Sequence changes in a 79-residue minibinder against a bacterial Fido domain-containing protein

The target is a Fido domain-containing protein from Bacteria, shown here as the modelled chain: MHITVGQTAESLLTAIDRKKGELDTRRPLTEGELERLTEEFTIEYTYNSNAIEGNTLTLRETDMVLRGLTIDRKPLKDHMEAVGHKEAFDLVRDLVKGQVPLSESIIKQIHYLVLADKREDRGVYRRVPVRIMGAKHEPVQPYLIQPAMERLLEDYRNSTDHMIPRLARFHIEFEGIHPFIEGNVTLRHQQKAA
The starting design, and the first parent sequence, is the following minibinder: MDKKEFYKKKFRDFQLLFKEYSKSGSPEDFLDELLKLNKEFLEKAVEDAKNPENKEEAFYFKNYYSDLIDKGEYYSIIF

Predicted starting complex, target first:
């Protein structure tokens, strides 16, 4: 896939780089400060991810579930999704800290954690064609998913583009492949079996 | 007023942008939205970093923001 970077986008990239550079000259936070803030962010991130997908837990309830409590009037599925997303987030932070390159094995492991309630679909590429409502292009046919994912990762690894357009291309291509039956996009209106 | 509300909203805006890919219209539109979110986040973070009362919030979100962009391929999978 090709994304054209116009003059307006190049101007924004330059401003972004300047501002990021300014922040990089500031004194870093202490280890204790980082740990406290990371815990707060993890709870907020998990809540947001689940709420966007229709999970019924509030922010406070999400915090409680992640501490091991059960919310009496809420579905088990909602509890499992919160725990699964938190576990996936922790894995990603560990891999980033360890500078581990992204691989298909890691992508499948992340999906396995995120999709907590359907064992036969967890961490495996879909075997059925799907269609995303509103998309101009059909997702990749099941037999082509494997080579498309290999190409996606190779292209990302070899790209010399600025990190932001590089990330944008990666995400759009990944969503165009749509390698999993669930967990890639919102299921209610964006994915249907063909 | 919660001094962190701006950053919480920005992170939610990032998550939503990635999860609602099909609403972007074109690859160039997606890039433009991503750049606008980046710029808005960094402008606020730079300004907040000048004030000792906001220093932790700005540096916390800057550090976590760097992970989201520098290793965004991982977060693209989760979103």
């Amino acid at each position: 896939m090709h994304i054209t970077v116009g003059q307006t986008a190049e101007s924004l990239l330059t401003a972004i780089d300047r501002k990021k550079g300014e922040l990089d000259t500031r004194r870093p936070l202490t280890e204790g400060e980082l740990e406290r803030l990371t815990e707060e962010f993890t709870i907020e991130y998990t809540y947001n991810s689940n709420a966007i997908e229709g999970n019924t837990l509030t922010l406070r309830e999400t915090d409680m579930v992640l501490r091991g409590l059960t919310i009496d009037r809420k579905p088990l599925k909602d509890h499992m999704e919160a725990v699964g997303h938190k576990e996936a987030f922790d894995l990603v932070r560990d891999l980033v800290k360890g500078q581990v390159p992204l691989s298909e094995s890691i992508i499948k492991q992340i999906h396995y954690l995120v999709l907590a309630d359907k064992r036969e679909d967890r961490g495996v590429y879909r075997r059925v064609p799907v269609r995303i409502m509103g998309a101009k292009h059909e997702p990749v046919q099941p037999y082509l998913i494997q080579p498309a994912m290999e190409r996606l990762l190779e292209d990302y690894r070899n790209s010399t583009d600025h990190m932001i357009p590089r990330l944008a291309r990666f995400h759009i291509e990944f969503e165009g492949i749509h390698p999993f039956i669930e967990g890639n996009v919102t299921l209610r209106h964006q994915q249907k079996a063909a | 007023m919660d001094k962190k509300e701006f950053y919480k909203k920005k992170f939610r805006d990032f998550q939503l942008l990635f999860k609602e890919y099909s609403k972007s219209g074109s690859p160039e539109d997606f890039l433009d939205e991503l750049l606008k979110l980046n710029k808005e986040f960094l402008e606020k973070a730079v300004e907040d970093a000048k004030n000792p009362e906001n220093k932790e919030e700005a540096f916390y979100f800057k550090n976590y923001y760097s992970d989201l962009i520098d290793k965004g391929e991982y977060y693209s999978i989760i979103f």
All structures here are computed, and the changes in binding are a computational model's predictions, not observations.

Trial 1 makes the changes F30I and D67T in the starting design. The pair is predicted to weaken binding, so the parent sequence stays as it was. Phe30, on the binder's second helix, sits against the target's Ala168, His171 and Ile172; Ile30 keeps Ala168 and Ile172 but loses His171. On the third helix, Asp67 forms a salt bridge with the target's Arg93, whereas Thr67 touches Phe41 instead. The smaller, non-aromatic side chain and the lost charge pair may both contribute, and the trial cannot separate them.

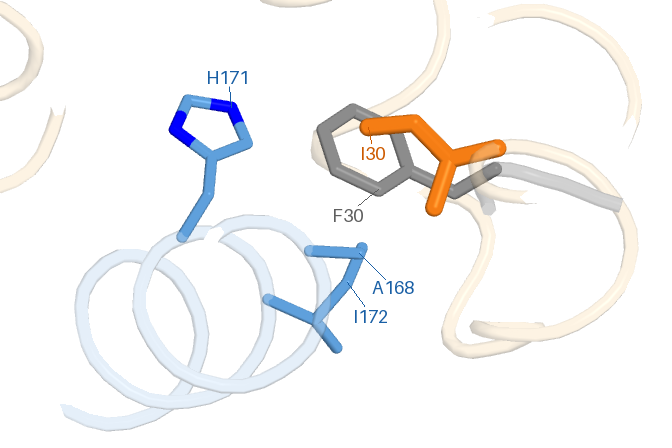
Close-up of F30I, with the old side chain in gray, the new one in orange and the target's Ala168, His171 and Ile172 in blue. Each close-up shows one of several predicted models, with close polar atoms joined by dashes; only those that persist from model to model count as bonds in the text.

Trial 2 returns to the same parent sequence with Y21F and P27K. Computed binding stays about level, and neither change is kept. Tyr21, on the first helix, lies against the target's Ile172 and Glu175; Phe21 holds both and adds His171. Pro27, at the second helix, touches Met1 and Ile3 near the start of the target chain, while Lys27 gives these up for Ile172. A charged lysine probably gains little from a nonpolar neighbor such as isoleucine, which would fit the flat result.

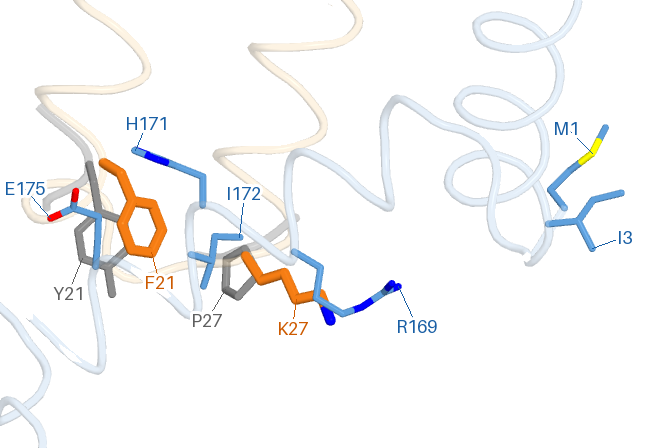
Close-up of Y21F and P27K, with old side chains in gray, new ones in orange and the target's Met1, Ile3, Arg169, His171, Ile172 and Glu175 in blue.

Trial 3 tests D70E and Y74K, both on the third helix. The modelled interaction is essentially unchanged, and the parent sequence stands. Asp70 has only marginal contact with the target's Lys20 and Met163; Glu70 reaches both firmly and forms a salt bridge with Lys20. Tyr74 contacts Val92, Leu95, Val96, Leu102 and Ile106 and hydrogen-bonds to the backbone of Val100 and Leu102. Lys74 keeps only Val92, Leu95 and the bond to Val100. A new charge pair may be offsetting the lost aromatic contacts, though the two effects are not isolated.

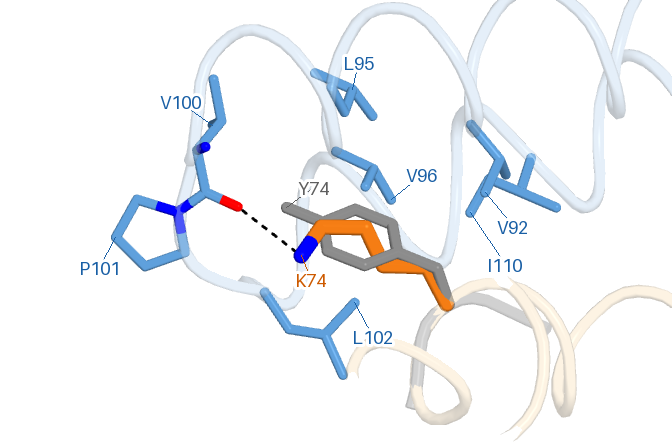
Close-up of Y74K, with the old side chain in gray, the new one in orange and the target's Val92, Leu95, Val96, Val100, Pro101, Leu102 and Ile110 in blue.

Trial 4 combines K8I, K55N and Y75L. Again the prediction barely moves, and none of the three is carried forward. On the first helix, residue 8 touches the target's Glu44 as either lysine or isoleucine. Residue 55, on the third helix, goes from no steady target contact to a hydrogen bond with Arg26 as asparagine. Tyr75 rests on Phe89 and Val92, and Leu75 has no lasting contact with the target. The polar gain at 55 may balance the loss at 75, but the contacts do not settle it.

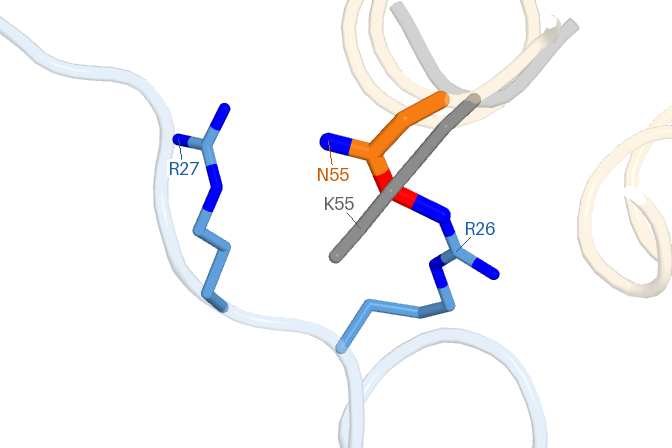
Close-up of K55N, with the old side chain in gray, the new one in orange and the target's Arg26 and Arg27 in blue.

In trial 5 the changes are L42E and Y75L. This combination is predicted to bind worse, leaving the parent sequence in place. Leu42, on the second helix, contacts the target's Ile16 and Lys19, and Glu42 still touches both. Leu75 once more loses Phe89 and Val92. Since Y75L also appears in trial 4 without a predicted loss, L42E is a reasonable suspect: it places a charge beside the nonpolar Ile16, although Lys19 is close by and no salt bridge to it appears.

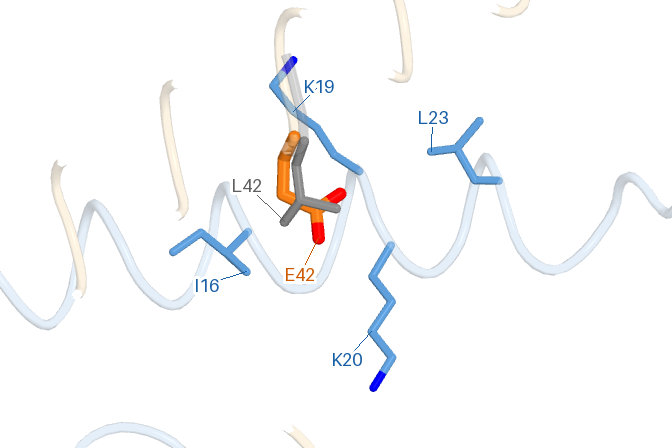
Close-up of L42E, with the old side chain in gray, the new one in orange and the target's Ile16, Lys19, Lys20 and Leu23 in blue.

Trial 6 introduces Q15M, L35R and I69V. Computed binding goes down, and the parent sequence is retained. Gln15, on the first helix, touches the target's Tyr45 and hydrogen-bonds to Ser49; Met15 spreads over Tyr45, Asn48, Ser49 and Ile52 but has no hydrogen bond. Leu35, on the second helix, fits among Ala9, Leu12, Leu13 and Ile164, of which Arg35 keeps only Leu13. On the third helix, residue 69 moves from Ile164 to Met163 as valine. A charged arginine in a nonpolar patch is a likely cause, though not an isolated one.

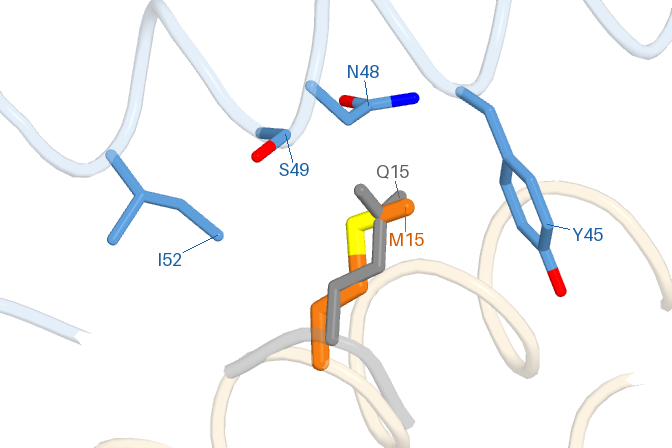
Close-up of Q15M, with the old side chain in gray, the new one in orange and the target's Tyr45, Asn48, Ser49 and Ile52 in blue.

Trial 7 carries K71Y and F79T. The model sees no clear difference, so both changes are dropped. Residue 71, near the end of the third helix, meets the target's Val96 as either lysine or tyrosine. Phe79, the last residue of the binder, lies against Tyr45, while Thr79 makes a hydrogen bond to the same residue. One polar contact seems to stand in for one aromatic contact, consistent with a level outcome.

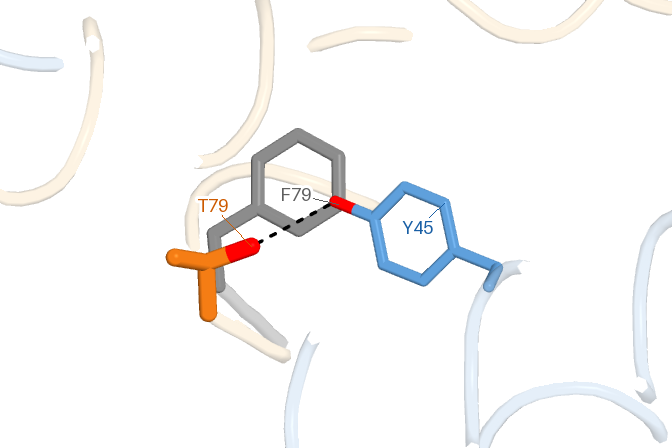
Close-up of F79T, with the old side chain in gray, the new one in orange and the target's Tyr45 in blue.

Trial 8 places Y60F, D67F and E73S along the third helix. Predicted binding is much the same as before, and the parent sequence does not change. Tyr60 contacts the target's Leu37, Thr38 and Phe41 and hydrogen-bonds to the backbone of Leu37; Phe60 loses that bond and touches Leu29 and Leu37. Asp67 gives up its salt bridge with Arg93, but Phe67 covers Arg93 and Val96. Ser73 keeps the hydrogen bond to Tyr156 and the contact with Phe170 while losing Leu102. Polar losses and nonpolar gains may roughly cancel.

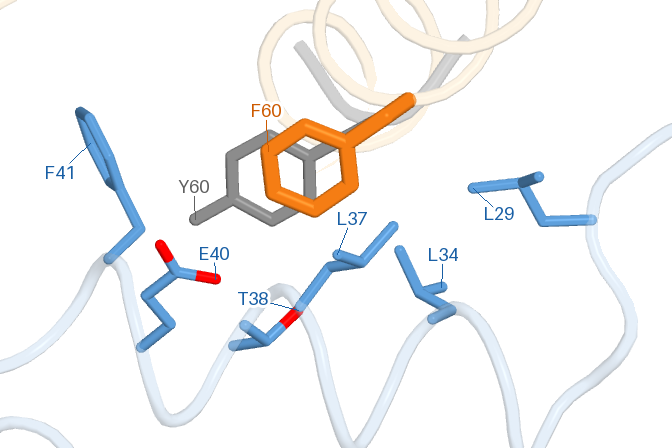
Close-up of Y60F, with the old side chain in gray, the new one in orange and the target's Leu29, Leu34, Leu37, Thr38, Glu40 and Phe41 in blue.

Trial 9 joins P27L, Y60F and Y75F. It is predicted to strengthen binding, and all three changes enter the parent sequence. Leu27 keeps the target's Met1 and Ile3 and adds Ala168, Arg169 and Ile172. Phe60 retains only Phe41 and again lacks the hydrogen bond to Leu37, while Phe75 keeps Val92 but not Phe89. The broader nonpolar contact of Leu27 is the clearest gain, so it may drive the result, but no trial tests it alone.

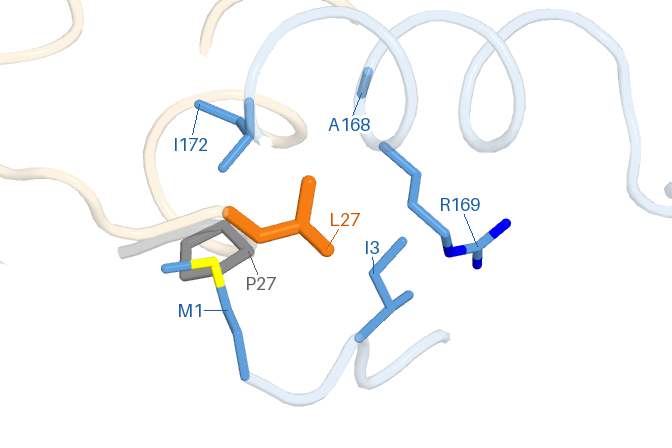
Close-up of P27L, with the old side chain in gray, the new one in orange and the target's Met1, Ile3, Ala168, Arg169 and Ile172 in blue.

Trial 10 adds E43D and K62Y to this new parent sequence. The modelled interaction gets stronger, and both changes are carried forward. On the second helix, Glu43 touches the target's Lys19, and the shorter Asp43 also forms a salt bridge with it. On the third, Lys62 only grazes Leu23 and Asp24; Tyr62 contacts Lys20, Leu23 and Asp24, with hydrogen bonds to Asp24 and to the backbone of Lys20. An aromatic side chain with a polar hydroxyl plausibly suits this mixed patch, though the gain belongs to the pair.

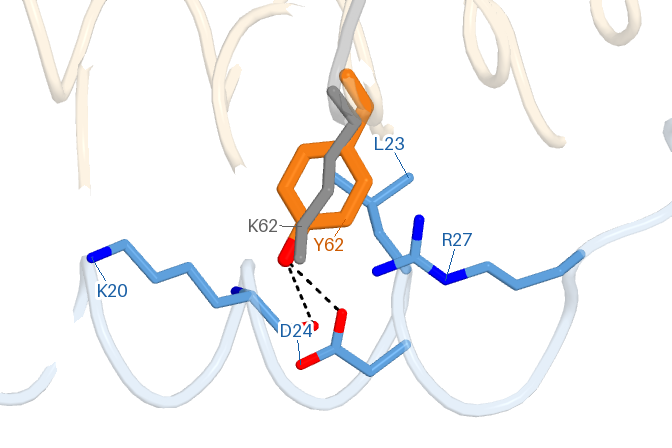
Close-up of K62Y, with the old side chain in gray, the new one in orange and the target's Lys20, Leu23, Asp24 and Arg27 in blue.

Trial 11 makes F18M and D70E in the updated parent sequence. A further gain is predicted, and both changes are kept. Residue 18, on the first helix, touches the target's Leu167 and His171 and makes a backbone hydrogen bond to His171, as phenylalanine or methionine alike. Asp70 already pairs with Lys20; Glu70 keeps that salt bridge, adds Met163 and makes a backbone hydrogen bond to Arg166. The longer acidic side chain may help explain the gain, while the contacts listed for residue 18 offer no explanation.

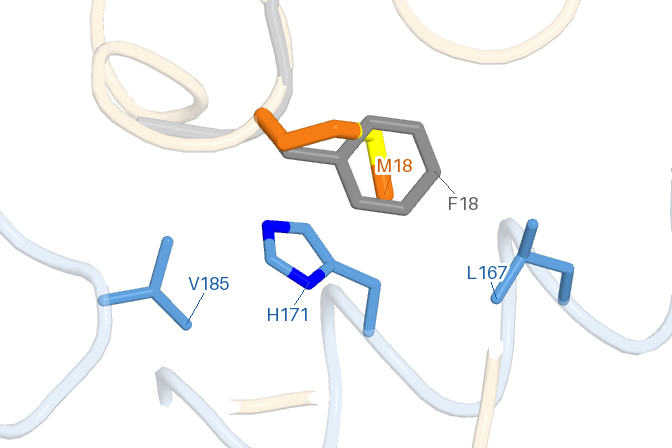
Close-up of F18M, with the old side chain in gray, the new one in orange and the target's Leu167, His171 and Val185 in blue.

Trial 12 applies Q15I and M18F, the second of which restores the starting residue. Together they are predicted to bind worse, and the parent sequence stays put. Gln15 now touches the target's Tyr45 and hydrogen-bonds to its backbone and to Asn48. Ile15 contacts Tyr45, Ser49 and Ile52 without any hydrogen bond. Residue 18 has the same contacts in both forms. Loss of polar bonding at 15 is the more visible explanation, but M18F could also contribute.

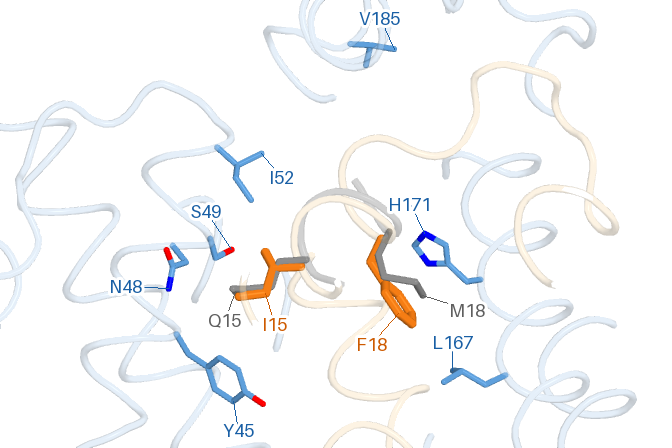
Close-up of Q15I and M18F, with old side chains in gray, new ones in orange and the target's Tyr45, Asn48, Ser49, Ile52, Leu167, His171 and Val185 in blue.

Trial 13 tries M18F again, now with F75I and I77S. A loss is predicted, and nothing is carried forward. Phe18 once more matches Met18 in its contacts. Phe75, which now lies against the target's Phe89 and Val92, becomes an isoleucine that only brushes Tyr45. In the C-terminal loop, Ile77 contacts Ile110, His111 and Phe174, and Ser77 keeps just Phe174. Smaller or more polar side chains probably fill these nonpolar sites less well.

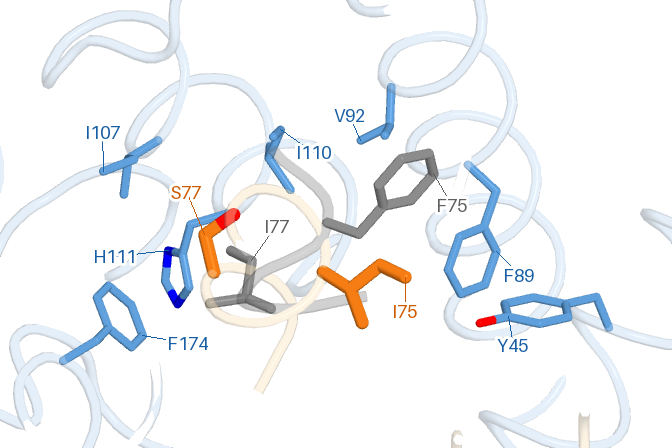
Close-up of I77S and F75I, with old side chains in gray, new ones in orange and the target's Tyr45, Phe89, Val92, Ile107, Ile110, His111 and Phe174 in blue.

Trial 14 pairs D67F with Y74L. Computed binding falls, so the parent sequence remains. Asp67 has no steady target contact in this parent, and Phe67 gains Arg93 and Val96. Tyr74 touches the target's Val96, Pro101 and Leu102 and hydrogen-bonds to the backbone of Val100 and Leu102; Leu74 contacts Val92 and Leu102 and has neither bond. The added contacts at 67 evidently do not make up the difference, and the missing polar bonds at 74 may be why.

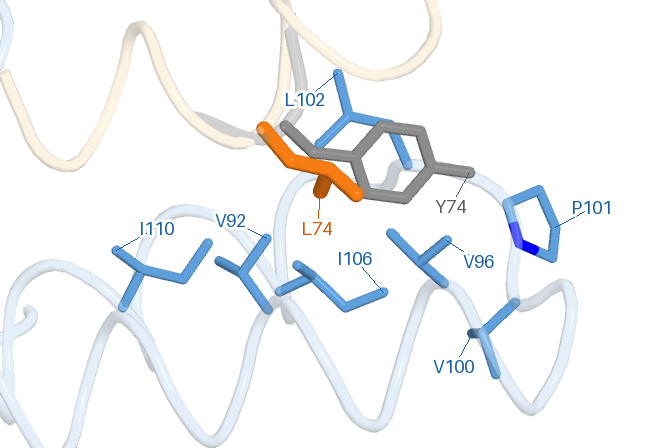
Close-up of Y74L, with the old side chain in gray, the new one in orange and the target's Val92, Val96, Val100, Pro101, Leu102, Ile106 and Ile110 in blue.

Trial 15 sets Y74L beside F75I. Here the predicted loss is large, and the parent sequence is left unchanged. Leu74 touches the target's Val92, Leu95 and Leu102 but again lacks the hydrogen bonds to Val100 and Leu102. Ile75 only skims Val92 and loses Phe89. Two neighboring aromatic side chains disappear at once, which plausibly accounts for the size of the drop, though their shares cannot be divided.

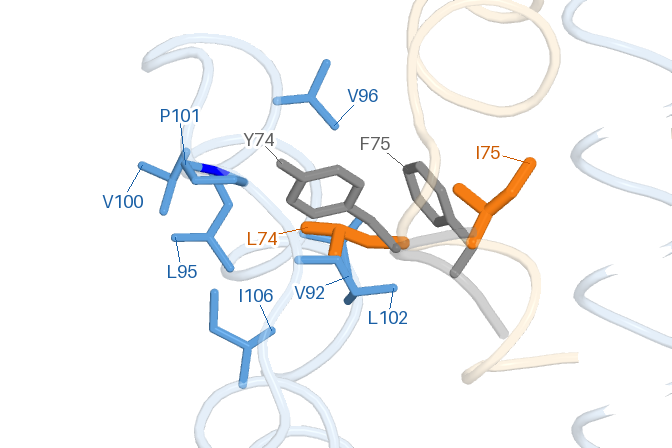
Close-up of Y74L and F75I, with old side chains in gray, new ones in orange and the target's Val92, Leu95, Val96, Val100, Pro101, Leu102 and Ile106 in blue.

The best design overall is the parent sequence set in trial 11, which carries F18M, P27L, E43D, Y60F, K62Y, D70E and Y75F. It is predicted to bind far better than the starting design: MDKKEFYKKKFRDFQLLMKEYSKSGSLEDFLDELLKLNKEFLDKAVEDAKNPENKEEAFFFYNYYSDLIEKGEYFSIIF

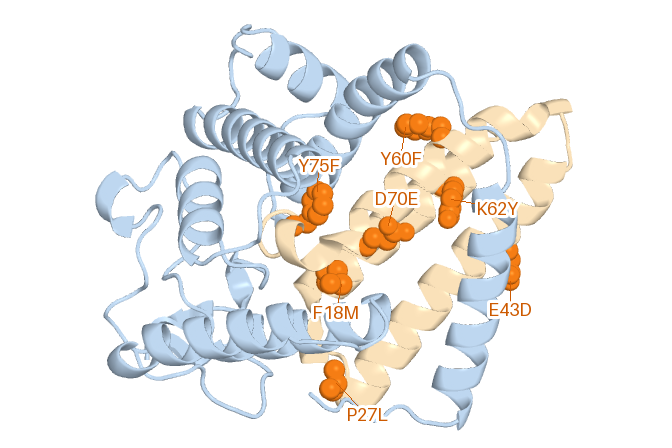
The whole final complex, with the target in pale blue, the binder in pale orange and the side chains that differ from the start as orange spheres.

Taken together, the predictions favor a binder that presents nonpolar side chains to this target, with polar groups at a few defined points. On the second helix, Leu27, Phe30, Leu31, Leu34 and Leu35 cover a surface that includes the target's Leu12, Leu13, Ile164, Ala168 and Ile172. Leucine is favored over proline or lysine at 27, within the combinations tried, and the trials with F30I, L35R and L42E advise against trimming the aromatic residue at 30 or placing charge at 35 or 42. At the end of the third helix, an aromatic residue at 75 and tyrosine at 74 appear to suit the groove formed by Phe89, Val92, Val96 and Leu102. Leucine at 74 accompanies a loss both times, yet Y74K with D70E, and Y75L in one of its two trials, come out level, so neither position is absolute. Ile77 is best left nonpolar, with the caution that I77S is tried only alongside other changes.

Charge and hydrogen bonding matter where the target offers partners. Acidic residues at 43 and 70 pair with the target's Lys19 and Lys20, and Tyr62 bridges Lys20, Leu23 and Asp24. Gln15 is preferred to methionine or isoleucine, both of which lose its hydrogen bonds in trials with a predicted loss. Methionine at 18 does better than phenylalanine in every combination tried, for reasons the contacts do not show. Position 67 is less clear: neither threonine nor phenylalanine brings a predicted gain, so aspartate is the safer choice.